The starting design was a 67-residue minibinder that lay edge to edge with a strand of its target, the phosphohistidine phosphatase SixA from Planctomycetota.

Target sequence: MRLLLIRHARAASSHHLPDAERPLTAEGRSEFERVARVVIDNGVTPGFIFYSPARRTTETASILAAVSGLPAHALDIAPWLALGSGCEEVLPRLAQLPSEVTALVGHEPIMSSLTSMLTGSGRLSFSPGTSACLEFDRKIEVGQGRLLWLLEPR

Starting design: MERFTIEEAEVVVRRSFDLNGRPYVQVEIRLGPTGYSVLYLEEFDEEFVRKIAEELRRAHEEEERRR

Modelled complex:
């Protein structure tokens, strides 16, 4: 069983938009498309994507779905990934995942916190668009994950 | 520190340790003025690095066609 932990791609710093409405930059889209292709070419194709209810995480999830060939029903909005959520809100949701490879698209600091907690690894930074692949034998448990890799687009 | 070329990309490999003392490899991959990626993994994986370099080359070639 594999979990892809993804921080949304680079988003615009628009001072005139509410935070949740900030779109991805053109550069952020291009960078993340490249990351998604590499992830899939490396044999890690998600069967399902959960994403935070922000525009930047929605757009990031949409790119991943398009590159992965996923239909709309393989994506679901996840309020438990919203900005400000902690690991205690996320961990219970990982008990029954809908796919052997499931992606979570969210924010910092929760992505680096989840990675560290699930694998026991030291904390690695998630720059925008970063993807980490975690592997578990049968079920997702704290400290039992193996960090296979983490890829920063820049 | 090791340096070499894969798919026209410059690859720099650094071996280090995380905060728990576990070894890891940091790989920087650079192609042209704008192509850049960083990969962290337990052991160096040339095939994975090659796939990243190929996608950086694709992106560079696509960018050149738009001009």

All structures and outcomes here were computed, so every effect on binding is a prediction and none is a measurement.

On the binder's edge strand, Val38 and Tyr40 made backbone hydrogen bonds to target Glu152 and Leu150, while Leu39 and Leu41 rested on target Leu151 and Trp149. In the loop that followed, Glu42 formed a salt bridge with target Arg146. The binder's helix laid Phe48, Lys51, Ile52 and Glu55 along the target helix carrying Arg34, Arg37, Val38, Asp41 and Asn42. Each candidate was compared with the parent, the best design up to that point, and all substitutions were in the binder.

The first candidate combined p.Ser37Leu with p.Glu63Gln and was disfavored by the calculation. On the edge strand, Ser37 had only grazed the target, whereas leucine packed against target Pro153. Helix position 63 made no lasting contact in either form. Elsewhere, binder Phe48 lost its packing on target Val38, so the larger strand residue may have disturbed the fit.

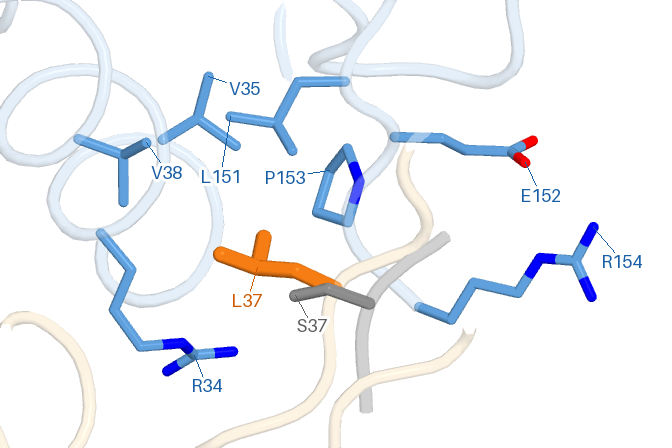
The p.Ser37Leu site near target Arg34, Leu151 and Pro153, with the old side chain gray, the new one orange and target residues blue. Throughout, dashed lines are the polar contacts of just the one model drawn; the text goes by what most predictions agree on, which may be fewer bonds.

Alone, p.Glu63Gln left the calculation indifferent. Neither glutamate nor its neutral amide engaged the target steadily, which pointed to Leu37 as the likely cost in the previous pair.

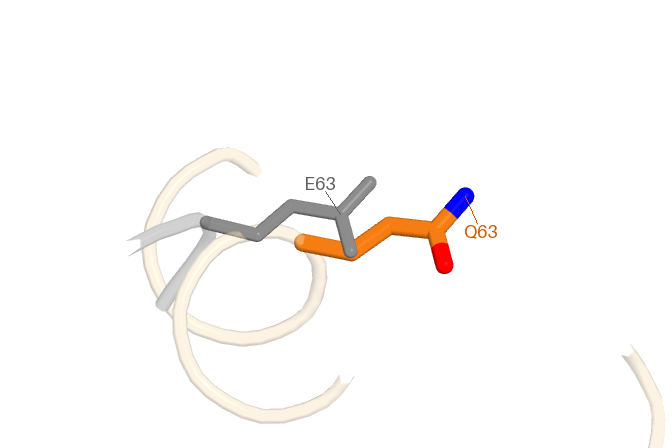
The p.Glu63Gln site, with no target residue close enough to draw.

Pairing p.Ser37Leu with p.Glu55Phe was strongly disfavored. Binder Glu55 had lain against target Arg34, Arg37 and Val38, in basic surroundings that suit an acid, although target Asp41 was also near. The candidate could not be placed reliably, so no new contacts could be read.

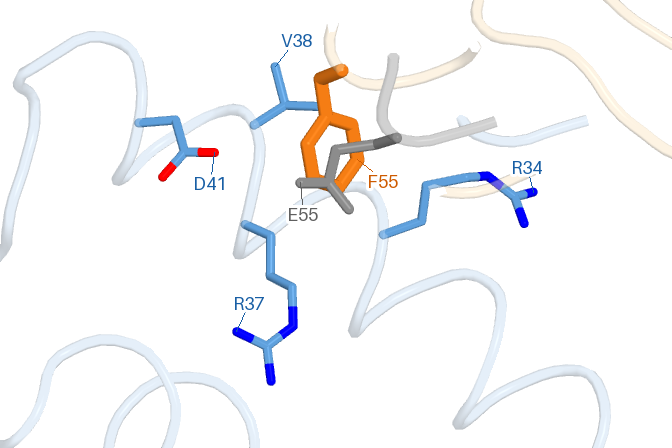
The p.Glu55Phe site with target Arg34, Arg37, Val38 and Asp41.

The calculation came down heavily against p.Phe48Ile. The binder's ring had spanned target Val38, Asn42 and Trp149, linking the target's helix and strand. With isoleucine no dependable pose emerged, perhaps because a shorter, branched side chain could not cover that span.

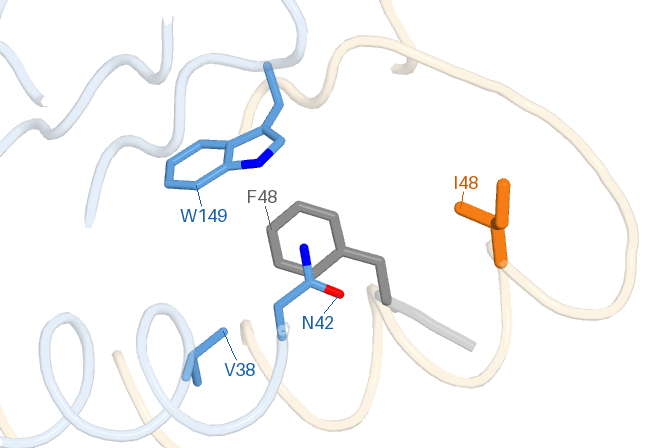
The p.Phe48Ile variant laid onto the parent's pose, beside target Val38, Asn42 and Trp149.

Combining p.Phe48Ile with p.Ala59Val was also strongly disfavored. Ala59, farther along the binder's helix, had no stable target contact, and valine there did not restore a credible pose. Losing the ring was probably enough to account for the result.

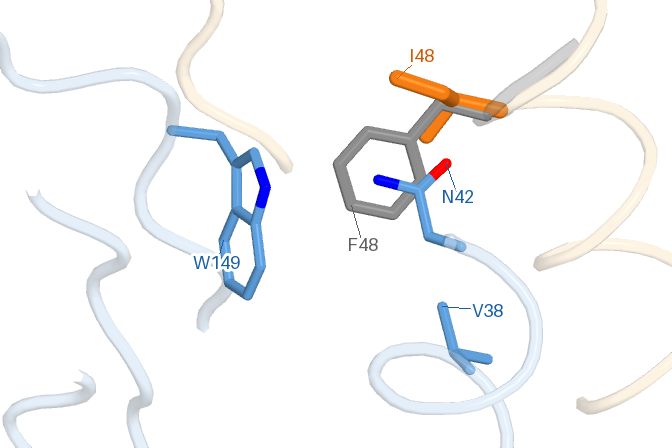
The p.Phe48Ile site of the double variant, overlaid on the parent's pose with target Val38, Asn42 and Trp149.

Next came p.Leu31Phe with p.Lys51Leu, which the calculation favored. Position 31, on a neighboring binder strand, stayed clear of the target. Lys51 had packed on and hydrogen-bonded to target Asp41 and Asn42, and leucine kept only the packing. Leucine suits a helix and is less flexible than lysine, which may have helped, but the two effects were not separated. This candidate became the parent.

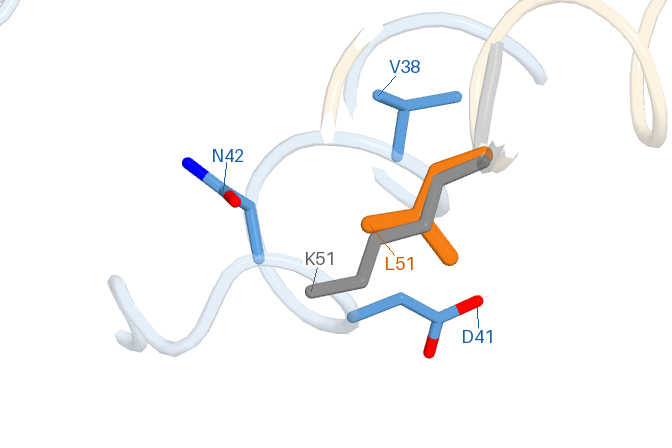
The p.Lys51Leu site with target Val38, Asp41 and Asn42.

Together, p.Asp18Ser and p.Leu41Phe were disfavored by a wide margin. Binder Asp18 had hydrogen-bonded to the backbone of target Gly122, which serine only brushed. On the edge strand, phenylalanine gave up leucine's packing on target Trp149 and scarcely reached target Leu148. Either loss could have mattered.

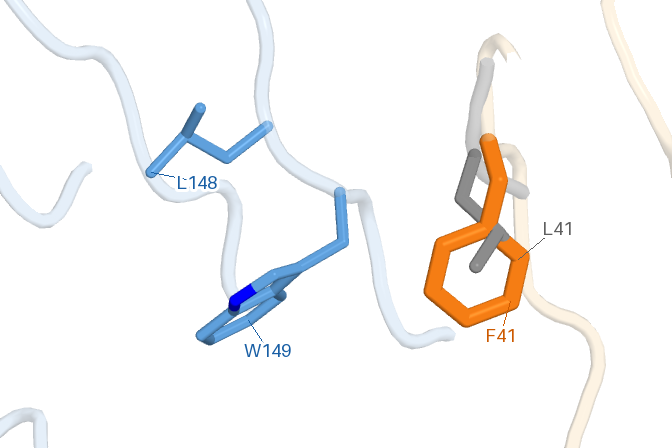
The p.Leu41Phe site beside target Leu148 and Trp149.

Trimming the helix with p.Ile52Val was neither favored nor disfavored. Isoleucine had touched target Val38 and Leu151, and valine retained Leu151. The position seemed to tolerate a smaller hydrophobic residue, but the parent kept isoleucine.

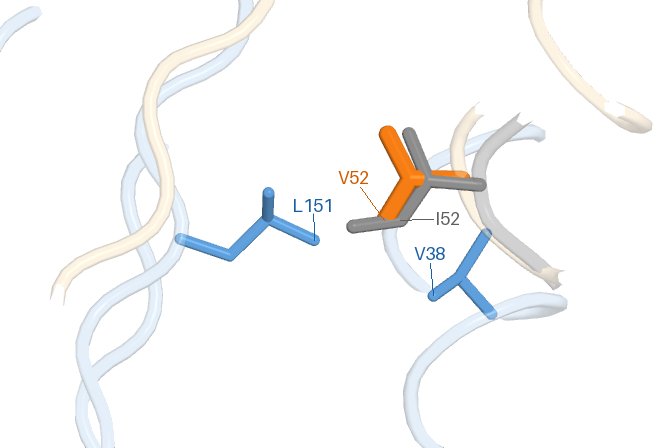
The p.Ile52Val site with target Val38 and Leu151.

The loop substitution p.Glu42Met was sharply disfavored. In this parent, Glu42 only skimmed target Leu147 and Leu148, and methionine actually gained packing on Leu147, so the local contacts did not explain the drop. The cost may have been indirect, since binder Phe48 lost its hold on target Val38 and Asn42.

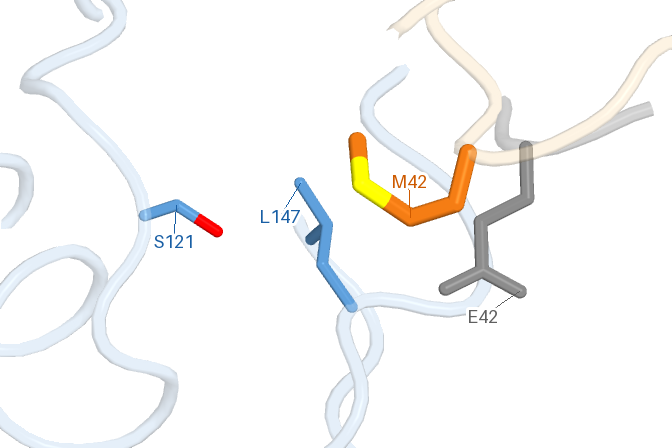
The p.Glu42Met site with target Ser121 and Leu147.

The calculation favored p.Asp18Met combined with p.Glu63Gln, and both were carried forward. Methionine abandoned aspartate's hydrogen bond to target Gly122, and neither new residue touched the target consistently. Nearby, however, binder Leu19 settled on target Ser121 and binder Asn20 bonded to the backbone of target Thr119. Since Gln63 had been neutral in the starting design, a rearrangement around Met18 was the likelier source of the gain.

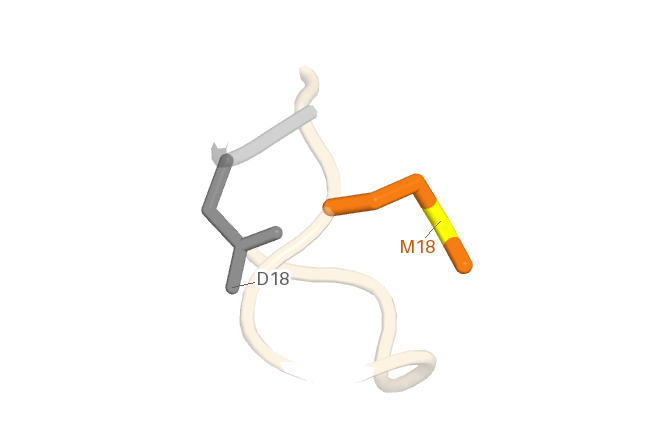
The p.Asp18Met site, with the old binder laid onto the new pose and no target residue near enough to draw.

A candidate carrying p.Glu42Gln and p.Leu51His was heavily disfavored. In the new parent, binder Glu42 formed a salt bridge with target Arg146, which uncharged glutamine could not keep. Histidine traded leucine's packing on target Asp41 and Asn42 for a hydrogen bond to Asn42. The cost could not be divided between them.

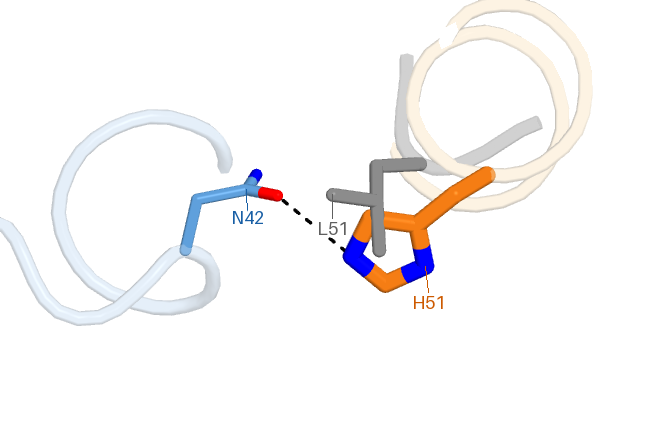
The p.Leu51His site beside target Asn42, with the old binder laid onto the new pose.

With p.Leu41Ile and p.Glu42Pro, the design was strongly disfavored by the calculation. Isoleucine packed on target Trp149, which leucine only grazed in this parent, but proline lost the salt bridge to target Arg146 and the binder shifted. Proline also restricts the backbone, possibly an awkward constraint just past the paired strand.

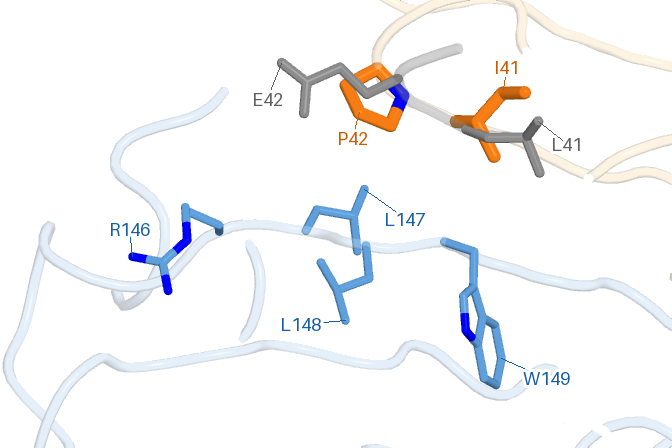
The p.Leu41Ile and p.Glu42Pro sites along target Arg146, Leu147, Leu148 and Trp149.

On the edge strand, p.Tyr36Arg was favored and gave the next parent. Tyrosine had packed on target Arg154 and shared a backbone hydrogen bond with it, while arginine made only glancing contact there. The benefit seemed to arise elsewhere: binder Ser37 now packed on target Pro153 and bonded to its backbone, and binder Glu55 gained a salt bridge to target Arg34. Releasing the strand's end may have allowed a better fit.

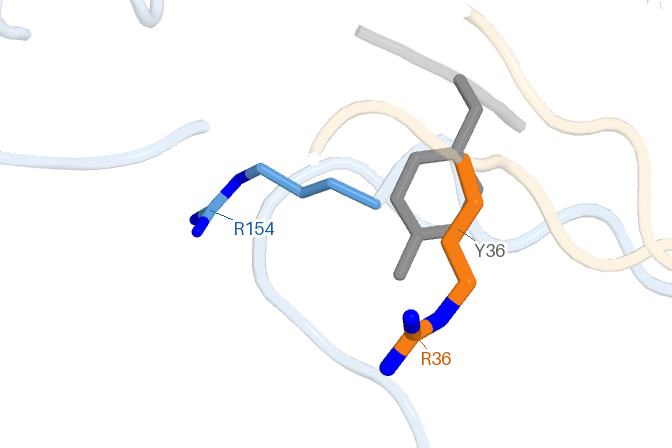
The p.Tyr36Arg site next to target Arg154.

The pair p.Asn20Asp and p.Glu55Phe was disfavored to a large degree. In the binder's loop, aspartate exchanged asparagine's hydrogen bond to the backbone of target Thr119 for one to target Gly122. Phenylalanine left target Arg34 and Arg37 for Val38, Asp41 and Asn42, forfeiting the salt bridge. The pose moved, and either substitution could have contributed.

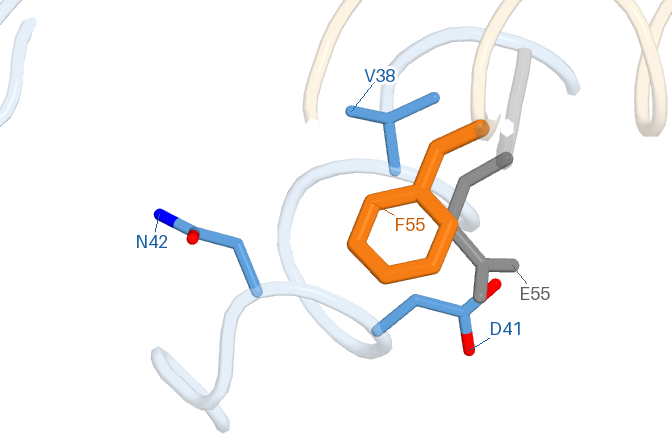
The p.Glu55Phe site with target Val38, Asp41 and Asn42, the old binder laid onto the new pose.

The calculation disfavored p.Leu51Lys together with p.Glu55Phe. The restored lysine hydrogen-bonded to the backbone of target Asp41 but no longer packed on target Asn42. Phenylalanine kept glutamate's packing partners, yet could offer target Arg34 no opposite charge, a plausible part of the cost.

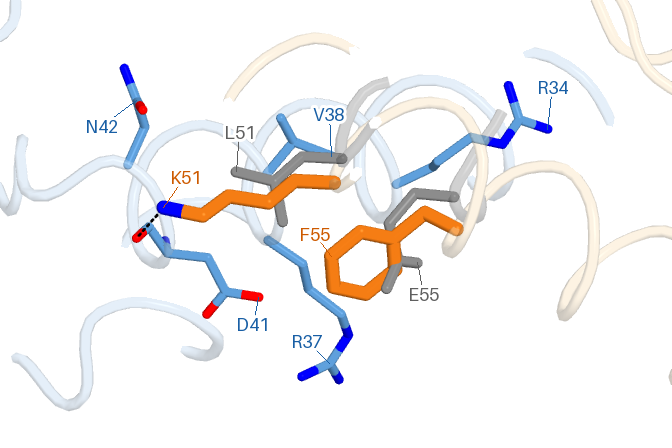
The p.Leu51Lys and p.Glu55Phe sites facing target Arg34, Arg37, Val38, Asp41 and Asn42.

Tried on this parent, p.Ser37Leu with p.Glu55Phe was disfavored. Leucine still packed on target Pro153 but lost serine's hydrogen bond to it. Phenylalanine lay on target Arg34, Arg37 and Val38 without the salt bridge, and the binder slid into a different pose. Both substitutions had preserved packing at the expense of a polar link.

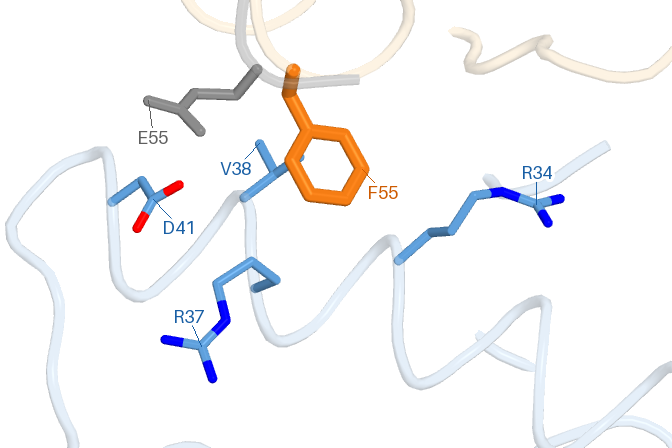
The p.Glu55Phe site with target Arg34, Arg37, Val38 and Asp41, shown with the old binder on the new pose.

Introducing p.Val38Lys and p.Glu62Tyr made no real difference to the calculation, and neither was kept. Binder position 38 held its hydrogen bond to target Glu152, as expected for a bond between backbones. Near the helix's end, tyrosine gave up glutamate's links to target Ser30 and Arg34 and barely reached target Ala26. Those links were apparently dispensable, unless the lysine compensated.

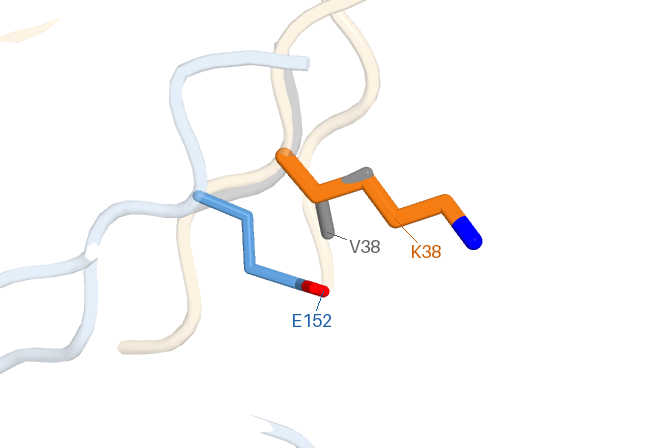
The p.Val38Lys site beside target Glu152.

By itself, p.Glu55Phe was disfavored. The ring packed on target Val38, Asp41 and Asn42 and lost target Arg34 and Arg37, while binder Phe48 came away from target Val38. Relieving glutamate's repulsion from target Asp41 apparently did not repay the loss of an acid beside the arginines. This substitution may therefore have explained much of the cost in the candidates that shared it.

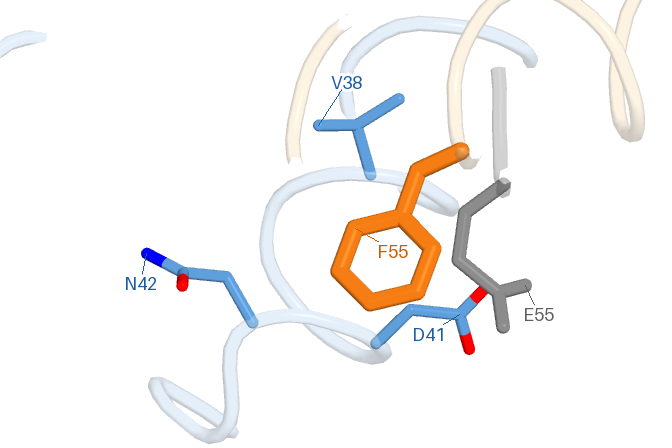
The lone p.Glu55Phe substitution with target Val38, Asp41 and Asn42, the old binder overlaid on the new pose.

The combination of p.Leu19Ala and p.Gln63Leu was strongly disfavored. Alanine was too short to keep leucine's packing on target Ser121. In this parent, binder Gln63 hydrogen-bonded to the backbone of target Glu27, and leucine retained only packing there. Binder Phe17 and Tyr24 also lost target Leu124 and Leu147, respectively, but neither substitution could be singled out.

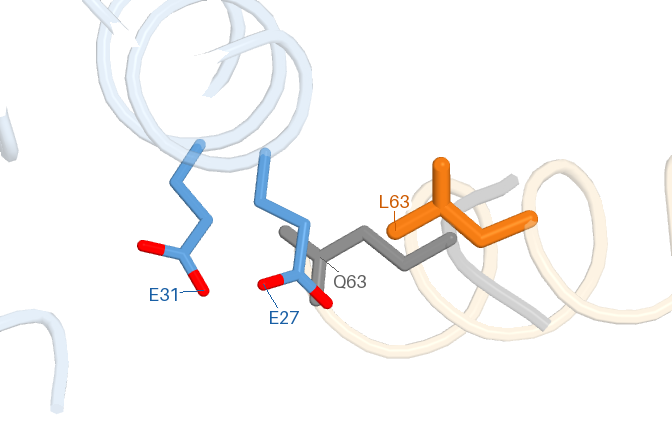
The p.Gln63Leu site with target Glu27 and Glu31.

The best design overall carried p.Asp18Met, p.Leu31Phe, p.Tyr36Arg, p.Lys51Leu and p.Glu63Gln. The calculation favored it greatly over the start and predicted its interface with confidence.

Final design: MERFTIEEAEVVVRRSFMLNGRPYVQVEIRFGPTGRSVLYLEEFDEEFVRLIAEELRRAHEEQERRR

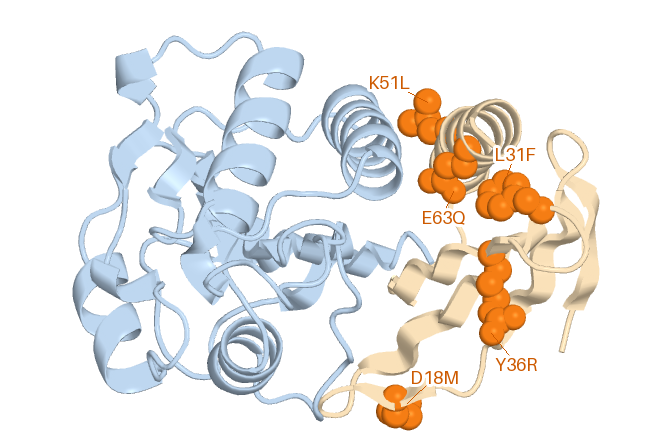
The final complex, with the target pale blue, the binder pale orange and the side chains that differ from the start as orange spheres.

For this target, the predictions favored an edge strand paired with target Leu150 and Glu152, with binder Leu39, Tyr40 and Leu41 covering target Leu151, Leu124 and Trp149. A small polar residue at binder position 37 suited target Pro153, and arginine did better than tyrosine at 36. On the binder's helix, they favored an aromatic ring at 48 reaching target Val38, Asn42 and Trp149, an aliphatic residue at 52, and glutamate at 55 facing the target's arginines. Glutamate was also preferred at 42, near target Arg146, although its salt bridge did not appear in every model. Support for binder Leu19, Asn20 and Leu51 came only from paired substitutions.

The clearest things to avoid were replacing binder Phe48 with isoleucine and putting hydrophobic side chains in place of binder Glu42 or Glu55, with leucine at 37 a likely liability too. Added contact at one position was a poor guide, and the predictions favored designs in which the strand, loop and helix fitted the target together.